Antibody Fv design against a Cytophagales nucleotidyltransferase

The target is a nucleotidyltransferase from Cytophagales: MAYDDPNHNVFEIFKRNAVEYMVVGGFAVSYYGDYRKSKTASGHELDKPDLDFWYNPSYENYYRLLNALQELGRDVTRYRDDPAPSPKKSVFKYEFDDYTLDVLPIIKASLKFWEAYTRRKVIEQNGIEIPFISLDDLIQDKQAMGRQKDLADIENLKRNNPPQVS

The starting Fv, numbered sequentially along each chain: VH: EVKLVESGGDLVKPGGSLKLSCAASGFTFSEYPTSWVRQTPDKRLEWVATISAARRKTYYPDSVKGRFTISRDNAKNTLYLQMSSLKSEDTAMYYCARYDYTYGPTLEYWGQGTTVTVSS VL: DIELTQSPSSLTVTAGEKVTMSCKSSQSFDDDGDDDDLITWYQQKPGQPPKLLIYWDSTRASGVPDRFTGSGSGRDFTLTISSVQAEDLAVYYCQNHVRLPFTFGAGTKLELK

A model of the two together, with the target as the first chain:
Amino acid sequence: MAYDDPNHNVFEIFKRNAVEYMVVGGFAVSYYGDYRKSKTASGHELDKPDLDFWYNPSYENYYRLLNALQELGRDVTRYRDDPAPSPKKSVFKYEFDDYTLDVLPIIKASLKFWEAYTRRKVIEQNGIEIPFISLDDLIQDKQAMGRQKDLADIENLKRNNPPQVS
Amino acid sequence: EVKLVESGGDLVKPGGSLKLSCAASGFTFSEYPTSWVRQTPDKRLEWVATISAARRKTYYPDSVKGRFTISRDNAKNTLYLQMSSLKSEDTAMYYCARYDYTYGPTLEYWGQGTTVTVSS
Amino acid sequence: DIELTQSPSSLTVTAGEKVTMSCKSSQSFDDDGDDDDLITWYQQKPGQPPKLLIYWDSTRASGVPDRFTGSGSGRDFTLTISSVQAEDLAVYYCQNHVRLPFTFGAGTKLELK
Repeated sequence: MAYDDPNHNVFEIFKRNAVEYMVVGGFAVSYYGDYRKSKTASGHELDKPDLDFWYNPSYENYYRLLNALQELGRDVTRYRDDPAPSPKKSVFKYEFDDYTLDVLPIIKASLKFWEAYTRRKVIEQNGIEIPFISLDDLIQDKQAMGRQKDLADIENLKRNNPPQVS
Repeated sequence: EVKLVESGGDLVKPGGSLKLSCAASGFTFSEYPTSWVRQTPDKRLEWVATISAARRKTYYPDSVKGRFTISRDNAKNTLYLQMSSLKSEDTAMYYCARYDYTYGPTLEYWGQGTTVTVSS
Repeated sequence: DIELTQSPSSLTVTAGEKVTMSCKSSQSFDDDGDDDDLITWYQQKPGQPPKLLIYWDSTRASGVPDRFTGSGSGRDFTLTISSVQAEDLAVYYCQNHVRLPFTFGAGTKLELK
């Protein structure tokens, strides 16, 4: 399968290019809500996942991101050709055969990237490292979005991940 | 082995015109934005012009806007600076410089320069 | 336009000494109080073109010895040479590479005894 091949896997390519990022959004909700809890989940597979990456919008990481996107086969010439880019305002949206990819410099929660990054949850699946936003930060982002769907996600996340006491 | 060689510097009278060239080799010239930077006799560096790789966008400081035109011929691997309405303040060593994509819009490769003198 | 003020204009030191030179921007770039990487440093030895030394305030270009350290934030940036070598005789320039026009400081000349 294309995303299982380390040479073509988006997570391996981002790691190989040293991109500072975290998985957010629906794929992170699926990880915390479904993967950890359900061995009796339906036999139906995801047709095409939607991946949302929150990236560190520094200039250095921006060019690491461009290198990764180029390795994924995307034409980044117009971004490299810009002598004064604005990483903090740069959003990348791509459709691949096996997934869609949104790469965002900001999320709705009022979180600093570096602080959230130290809390990230790095999970290994089939030898491939996936850096997820922390559960607490994911809930904060869903609270800040505030749509009915997001509130339902919060309840599901809290139900499946009861808080730990000190 | 990236190489940039400037030429065309000369002595010119005020109000005159001059065209500088920069021959590029050792890299795929058409894929890189390139710039002119000048160094005046008092050793100050001044950015003069930048052109995108695809020749779609050009950029200038106010000091030369309307008088200087940057251009490129990707088939000949050559960058140009057309200068007109020259002033004594334009007296300088003119460098051609190229971006380094690995590190962003920084000028990693510079030529040896060509001297323009504007004097009566 | 961003003006970059470099100080001192010149330094005379002996080999092995630590030197620090300053680059101050006329404008702050802190929208969010986070890392806005604004300054590139160049080294120019006599009779040579400028050479890229430090970019993104603190990242050394390829082949630059680790005795060169860039730092700073907001409006105040420094270049430090921890133990000056004979080959470090040069003029050092800072540049704004983020906002058009891409302005340079006037330079700091380093001389060795």

Every structure and outcome here comes from prediction, and no affinity has been measured.

1. The first mutant combines heavy-chain S52->E, Y101->W and G104->P. The starting design, our initial baseline, cannot be placed reliably on the target, so what these residues touch is unknown. The mutant scores below it. Its placement is also uncertain, which leaves no contacts to explain the drop.

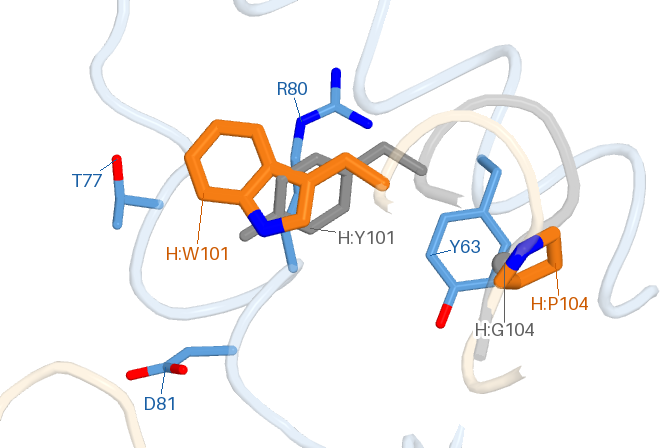
Heavy-chain Y101->W and G104->P, with old side chains in gray, new ones in orange, and target Y63, T77, R80 and D81 in blue. These views use one predicted model apiece and draw its polar contacts as dashes; some don't hold up in repeat predictions, and the text doesn't count them.

2. Heavy-chain Y103->V changes a CDR-H3 residue whose contacts are likewise unknown. This scores above the baseline and takes its place. The Fv now has a credible position, with V103 just grazing target Y63. Since valine contributes so little contact, the gain may come from removing a bulky ring that kept the loop from settling.

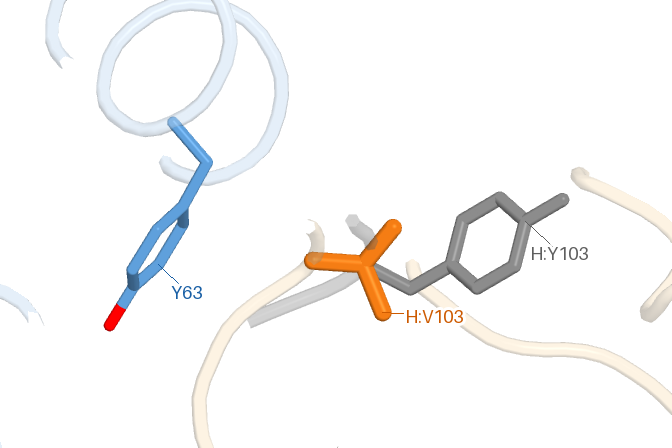
Heavy-chain Y103->V beside target Y63.

3. Heavy-chain Y59->T and Y101->R replace two tyrosines. Y59 in CDR-H2 rests on target P83, while Y101 in CDR-H3 lies against target R80 and makes a backbone hydrogen bond to it. The pair scores below the baseline, and the binding position becomes uncertain again. Threonine offers proline less surface than a ring does, and arginine may be repelled by target R80, so either could be responsible.

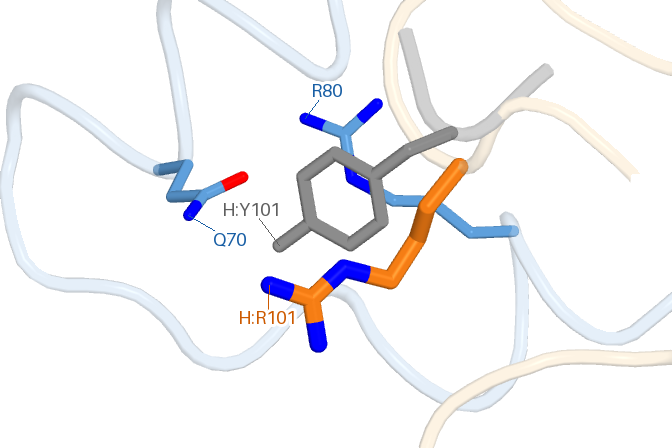
Heavy-chain Y101->R with target Q70 and R80.

4. Light-chain D35->S removes a CDR-L1 charge that only brushes target K88. The mutant scores level with the baseline and is not kept. Serine makes no lasting contact, suggesting that the aspartate contributes little.

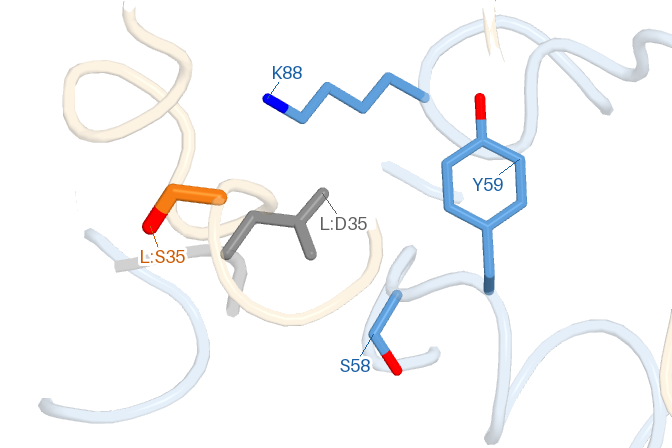
Light-chain D35->S with target S58, Y59 and K88.

5. Heavy-chain T50->I and S52->R come with light-chain W56->S. The two CDR-H2 residues lightly touch target P83 and D81, respectively, whereas W56 in CDR-L2 spreads over target Y59, E60 and Y63. This mutant scores far below the baseline and has no dependable placement. Losing the broad indole against that helix is a likely cause, although the larger heavy-chain side chains could also crowd the interface.

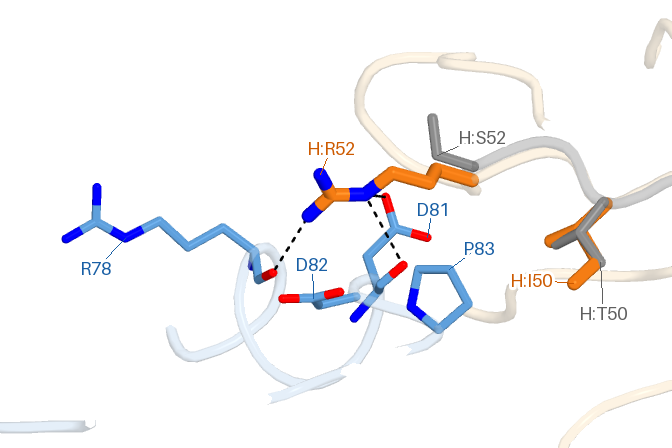
Heavy-chain S52->R and T50->I with target R78, D81, D82 and P83.

6. Light-chain D37->T alters a CDR-L1 residue that sits against target Y59 and hydrogen-bonds to the backbone of target Y59 and E60. The score is about the same, and the baseline stays. Threonine gives up those contacts, but heavy-chain S52 settles against target D81, and heavy-chain R55 is no longer near the like charge of target R78. These shifts may cancel out.

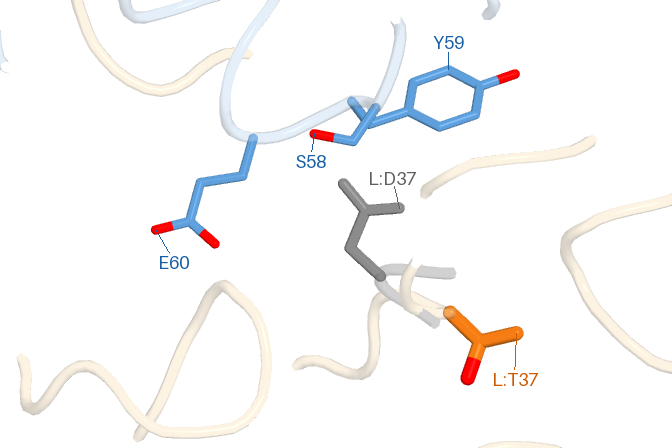
Light-chain D37->T with target S58, Y59 and E60.

7. Heavy-chain A53->S is combined with light-chain D31->P and D35->S. A53 in CDR-H2 makes a backbone hydrogen bond to target D81, and both CDR-L1 aspartates skim target K88. The combination scores above the baseline, so all three carry forward. S53 keeps the backbone bond and adds a side-chain bond to D81, against which heavy-chain S52 now rests. Light-chain P31 has no stable contact, and S35 only grazes target S58 and K88. A hydroxyl suits a carboxylate, and D35->S alone was neutral, so S53 is a plausible source of the gain, though proline could also help by stiffening CDR-L1.

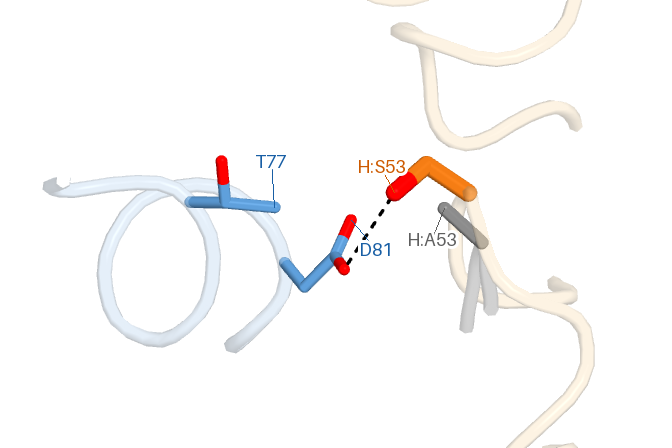
Heavy-chain A53->S with target T77 and D81.

8. Heavy-chain Y99->H and G104->R, both in CDR-H3, accompany light-chain D34->E in CDR-L1. Y99 lies against target P83, G104 brushes target Y63, and D34 forms salt bridges with target K88 and K112. The result scores below the baseline. Neither new heavy-chain residue holds a contact, and E34 barely reaches K88. Lost proline packing and lost charge pairing are both reasonable explanations.

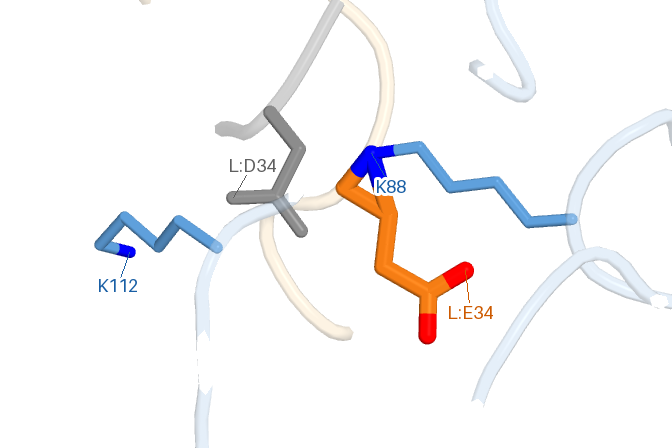
Light-chain D34->E with target K88 and K112.

9. Heavy-chain P33->L in CDR-H1 is paired with light-chain L38->V in CDR-L1. The proline contacts target D81, and the leucine contacts target Y59. Scoring above the baseline, this mutant becomes the new one. Heavy-chain L33 reaches both D81 and P83 of the target, while light-chain V38 still meets target Y59. Extra nonpolar contact with P83 probably helps, but neither replacement is tested alone.

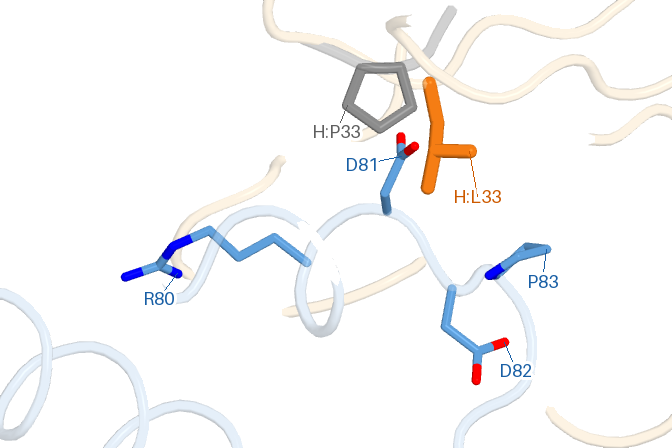
Heavy-chain P33->L with target R80, D81, D82 and P83.

10. Next come heavy-chain E31->T and R56->G with light-chain D34->P. E31 in CDR-H1 and R56 in CDR-H2 have no persistent target contact, and in this baseline D34 only grazes target K88. The mutant scores about even and is set aside. The heavy-chain positions stay out of contact and P34 still grazes K88, consistent with all three being peripheral here.

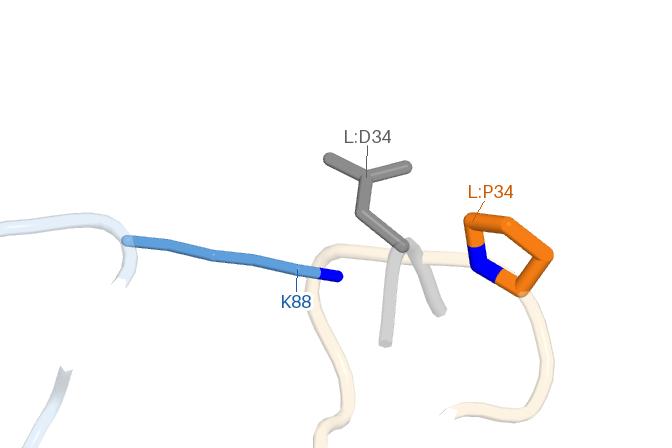
Light-chain D34->P near target K88, with the old binder laid onto the new pose.

11. Heavy-chain L33->R and light-chain L100->I replace two leucines, the first against target D81 and P83, the second, in CDR-L3, against target A84. Together they score below the baseline. Both new residues keep those partners, but other contacts suffer: heavy-chain Y101 and T102 lose their backbone hydrogen bonds to target R80 and N67, and light-chain F102 leaves target A84. Arginine makes no salt bridge with D81, and its length, or isoleucine's branching, may nudge the loops out of register.

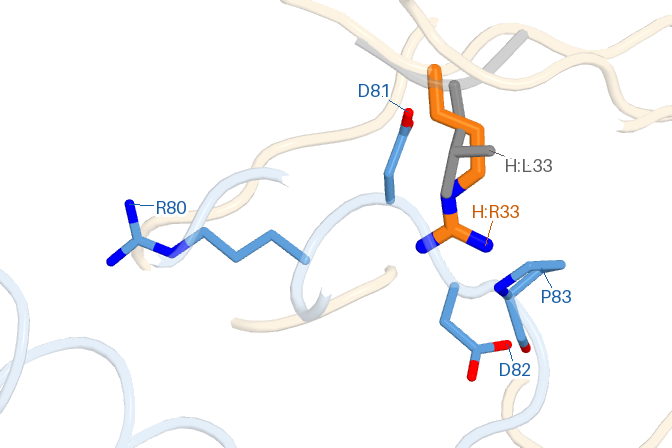
Heavy-chain L33->R with target R80, D81, D82 and P83.

12. Heavy-chain E31->T is now tried alone, at a position that does not engage the target. It scores on a par with the baseline, which is unchanged. Threonine finds no partner either, so this charge appears to matter little.

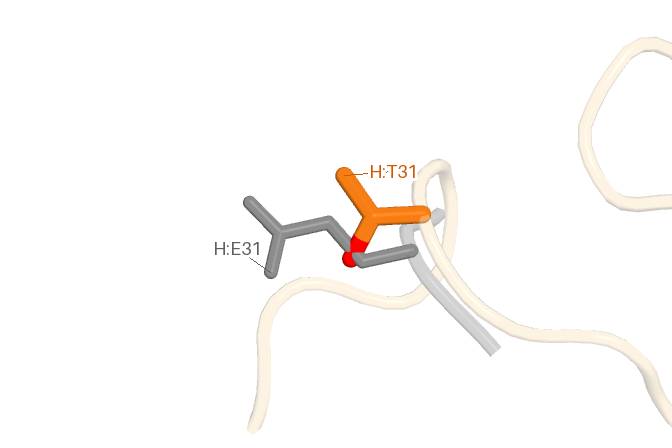
Heavy-chain E31->T, with no target residue close enough to draw.

13. Light-chain H97->P and F102->K both fall in CDR-L3. H97 just touches target P83, and F102 covers target P83 and A84. This mutant scores above the baseline, and both replacements are kept. P97 remains marginal, while K102 lies along P83 and hydrogen-bonds to its backbone. Light-chain V98 also gains contact with target P85, and light-chain L100 with target P83. Lysine can pack with its methylenes while its amine reaches a carbonyl, and proline may reshape the loop, so the credit could be shared.

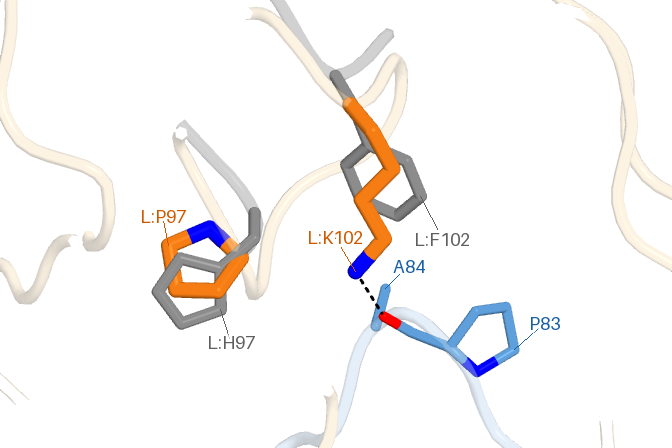
Light-chain F102->K and H97->P with target P83 and A84.

14. Heavy-chain S53->D, Y59->F and Y101->T change the residues that, respectively, hydrogen-bond to target D81, rest on target P83, and both bond to and lie against target R80. The trio scores below the baseline. D53 puts a negative charge beside D81, and T101 keeps the backbone bond to R80 but loses the packing. F59 still meets P83, and light-chain D30 gains contact with target K88. Charge repulsion and the missing ring at heavy-chain 101 are the likeliest costs.

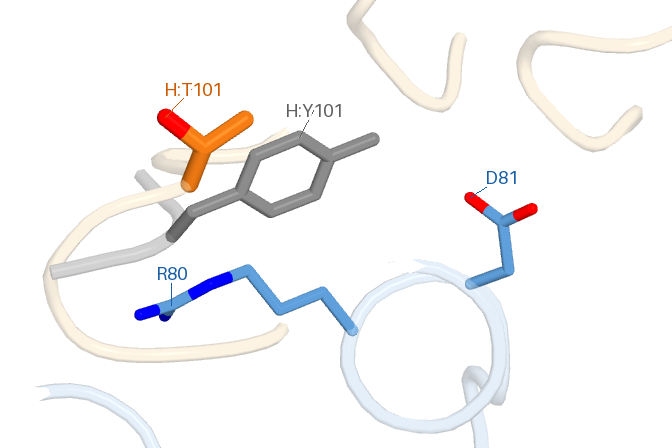
Heavy-chain Y101->T with target R80 and D81.

15. Heavy-chain S52->F and Y101->I are joined by light-chain L100->S. S52 sits against target D81, Y101 holds target R80, and L100 covers target P83 and A84. The score falls below the baseline. F52 still meets D81, but I101 only brushes target N67 and R80. S100 keeps P83 and forms a backbone-to-backbone bond with it, and light-chain D30 gains hydrogen bonds to target Y59 and S86. Meanwhile, heavy-chain L33 loses target D81 and P83, and light-chain V98 loses target P85. The new polar contacts apparently do not make up for the lost packing and the weaker hold on R80.

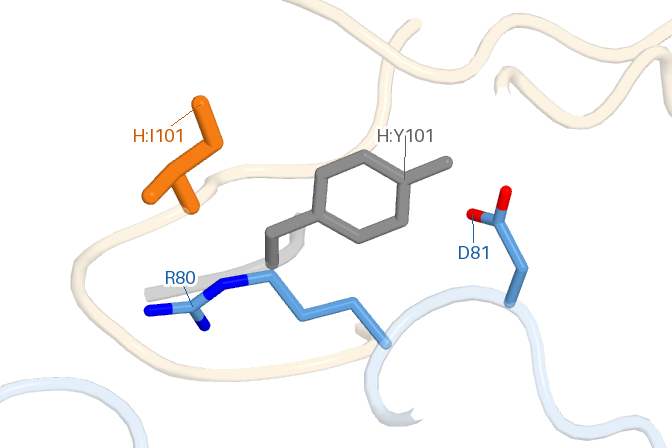
Heavy-chain Y101->I with target R80 and D81.

16. Heavy-chain E31->T and D100->S are combined with light-chain D34->E. Neither heavy-chain residue has a stable target contact, and D34 lightly touches target K88. The mutant scores above the baseline and replaces it. T31 and S100 remain out of contact, E34 now lies against K88, and heavy-chain Y101 gains packing and a hydrogen bond with target Q70. Because E31->T alone was neutral and D34->E also appeared in lower-scoring mutant 8, one reading is that D100->S lets its CDR-H3 neighbor shift. E34 may equally be helping in this newer background.

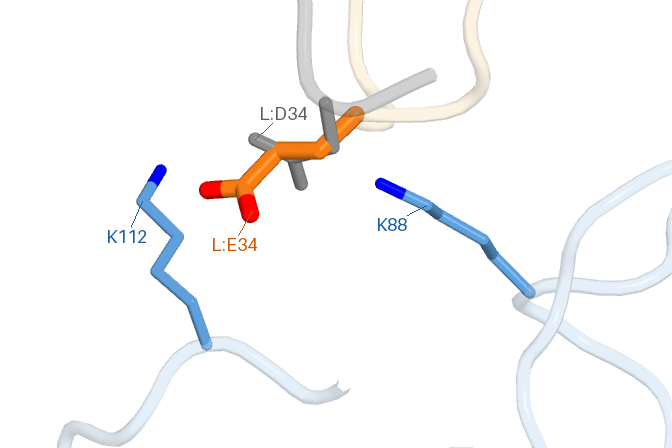
Light-chain D34->E alongside target K88 and K112.

Mutant 16 is the best design overall, scoring far above the start with a confidently predicted interface. It carries heavy-chain E31->T, P33->L, A53->S, D100->S and Y103->V, plus light-chain D31->P, D34->E, D35->S, L38->V, H97->P and F102->K.

Its sequence is: VH: EVKLVESGGDLVKPGGSLKLSCAASGFTFSTYLTSWVRQTPDKRLEWVATISSARRKTYYPDSVKGRFTISRDNAKNTLYLQMSSLKSEDTAMYYCARYSYTVGPTLEYWGQGTTVTVSS VL: DIELTQSPSSLTVTAGEKVTMSCKSSQSFDPDGESDDVITWYQQKPGQPPKLLIYWDSTRASGVPDRFTGSGSGRDFTLTISSVQAEDLAVYYCQNPVRLPKTFGAGTKLELK

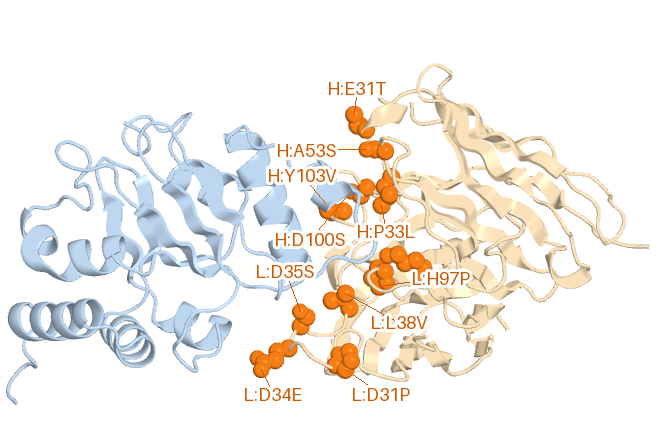
The whole final complex, with the target in pale blue, the binder in pale orange, and side chains that differ from the start as orange spheres.

The predictions favor a binder that surrounds the target's P83, A84 and P85 loop with nonpolar surface. Heavy-chain L33 and Y59 and light-chain V98 and L100 supply it, while light-chain K102 adds a hydrogen bond to the target backbone. Beside target D81, they favor small hydroxyl side chains at heavy-chain 52 and 53. Tyrosine is preferred at heavy-chain 101, where it spans target Q70 and R80, with heavy-chain T102 making a backbone bond to target N67. Every mutant replacing that tyrosine scores lower, although each has other replacements too.

On the helix bearing target Y59, E60 and Y63, the favored arrangement is a broad aromatic at light-chain 56, supported by packing from light-chain V38 and V98 and heavy-chain P105, and a hydrogen bond from light-chain R99. Light-chain E34 meets target K88 at a more tolerant position, and heavy-chain 31 and light-chain 35 and 37 also accept the replacements tried.

The predictions disfavor tyrosine relative to valine at heavy-chain 103. With less certainty, since the evidence comes from combined replacements, they also argue against acidic residues beside target D81, large side chains at heavy-chain 52, arginine at heavy-chain 33, 101 or 104, and shrinking light-chain W56.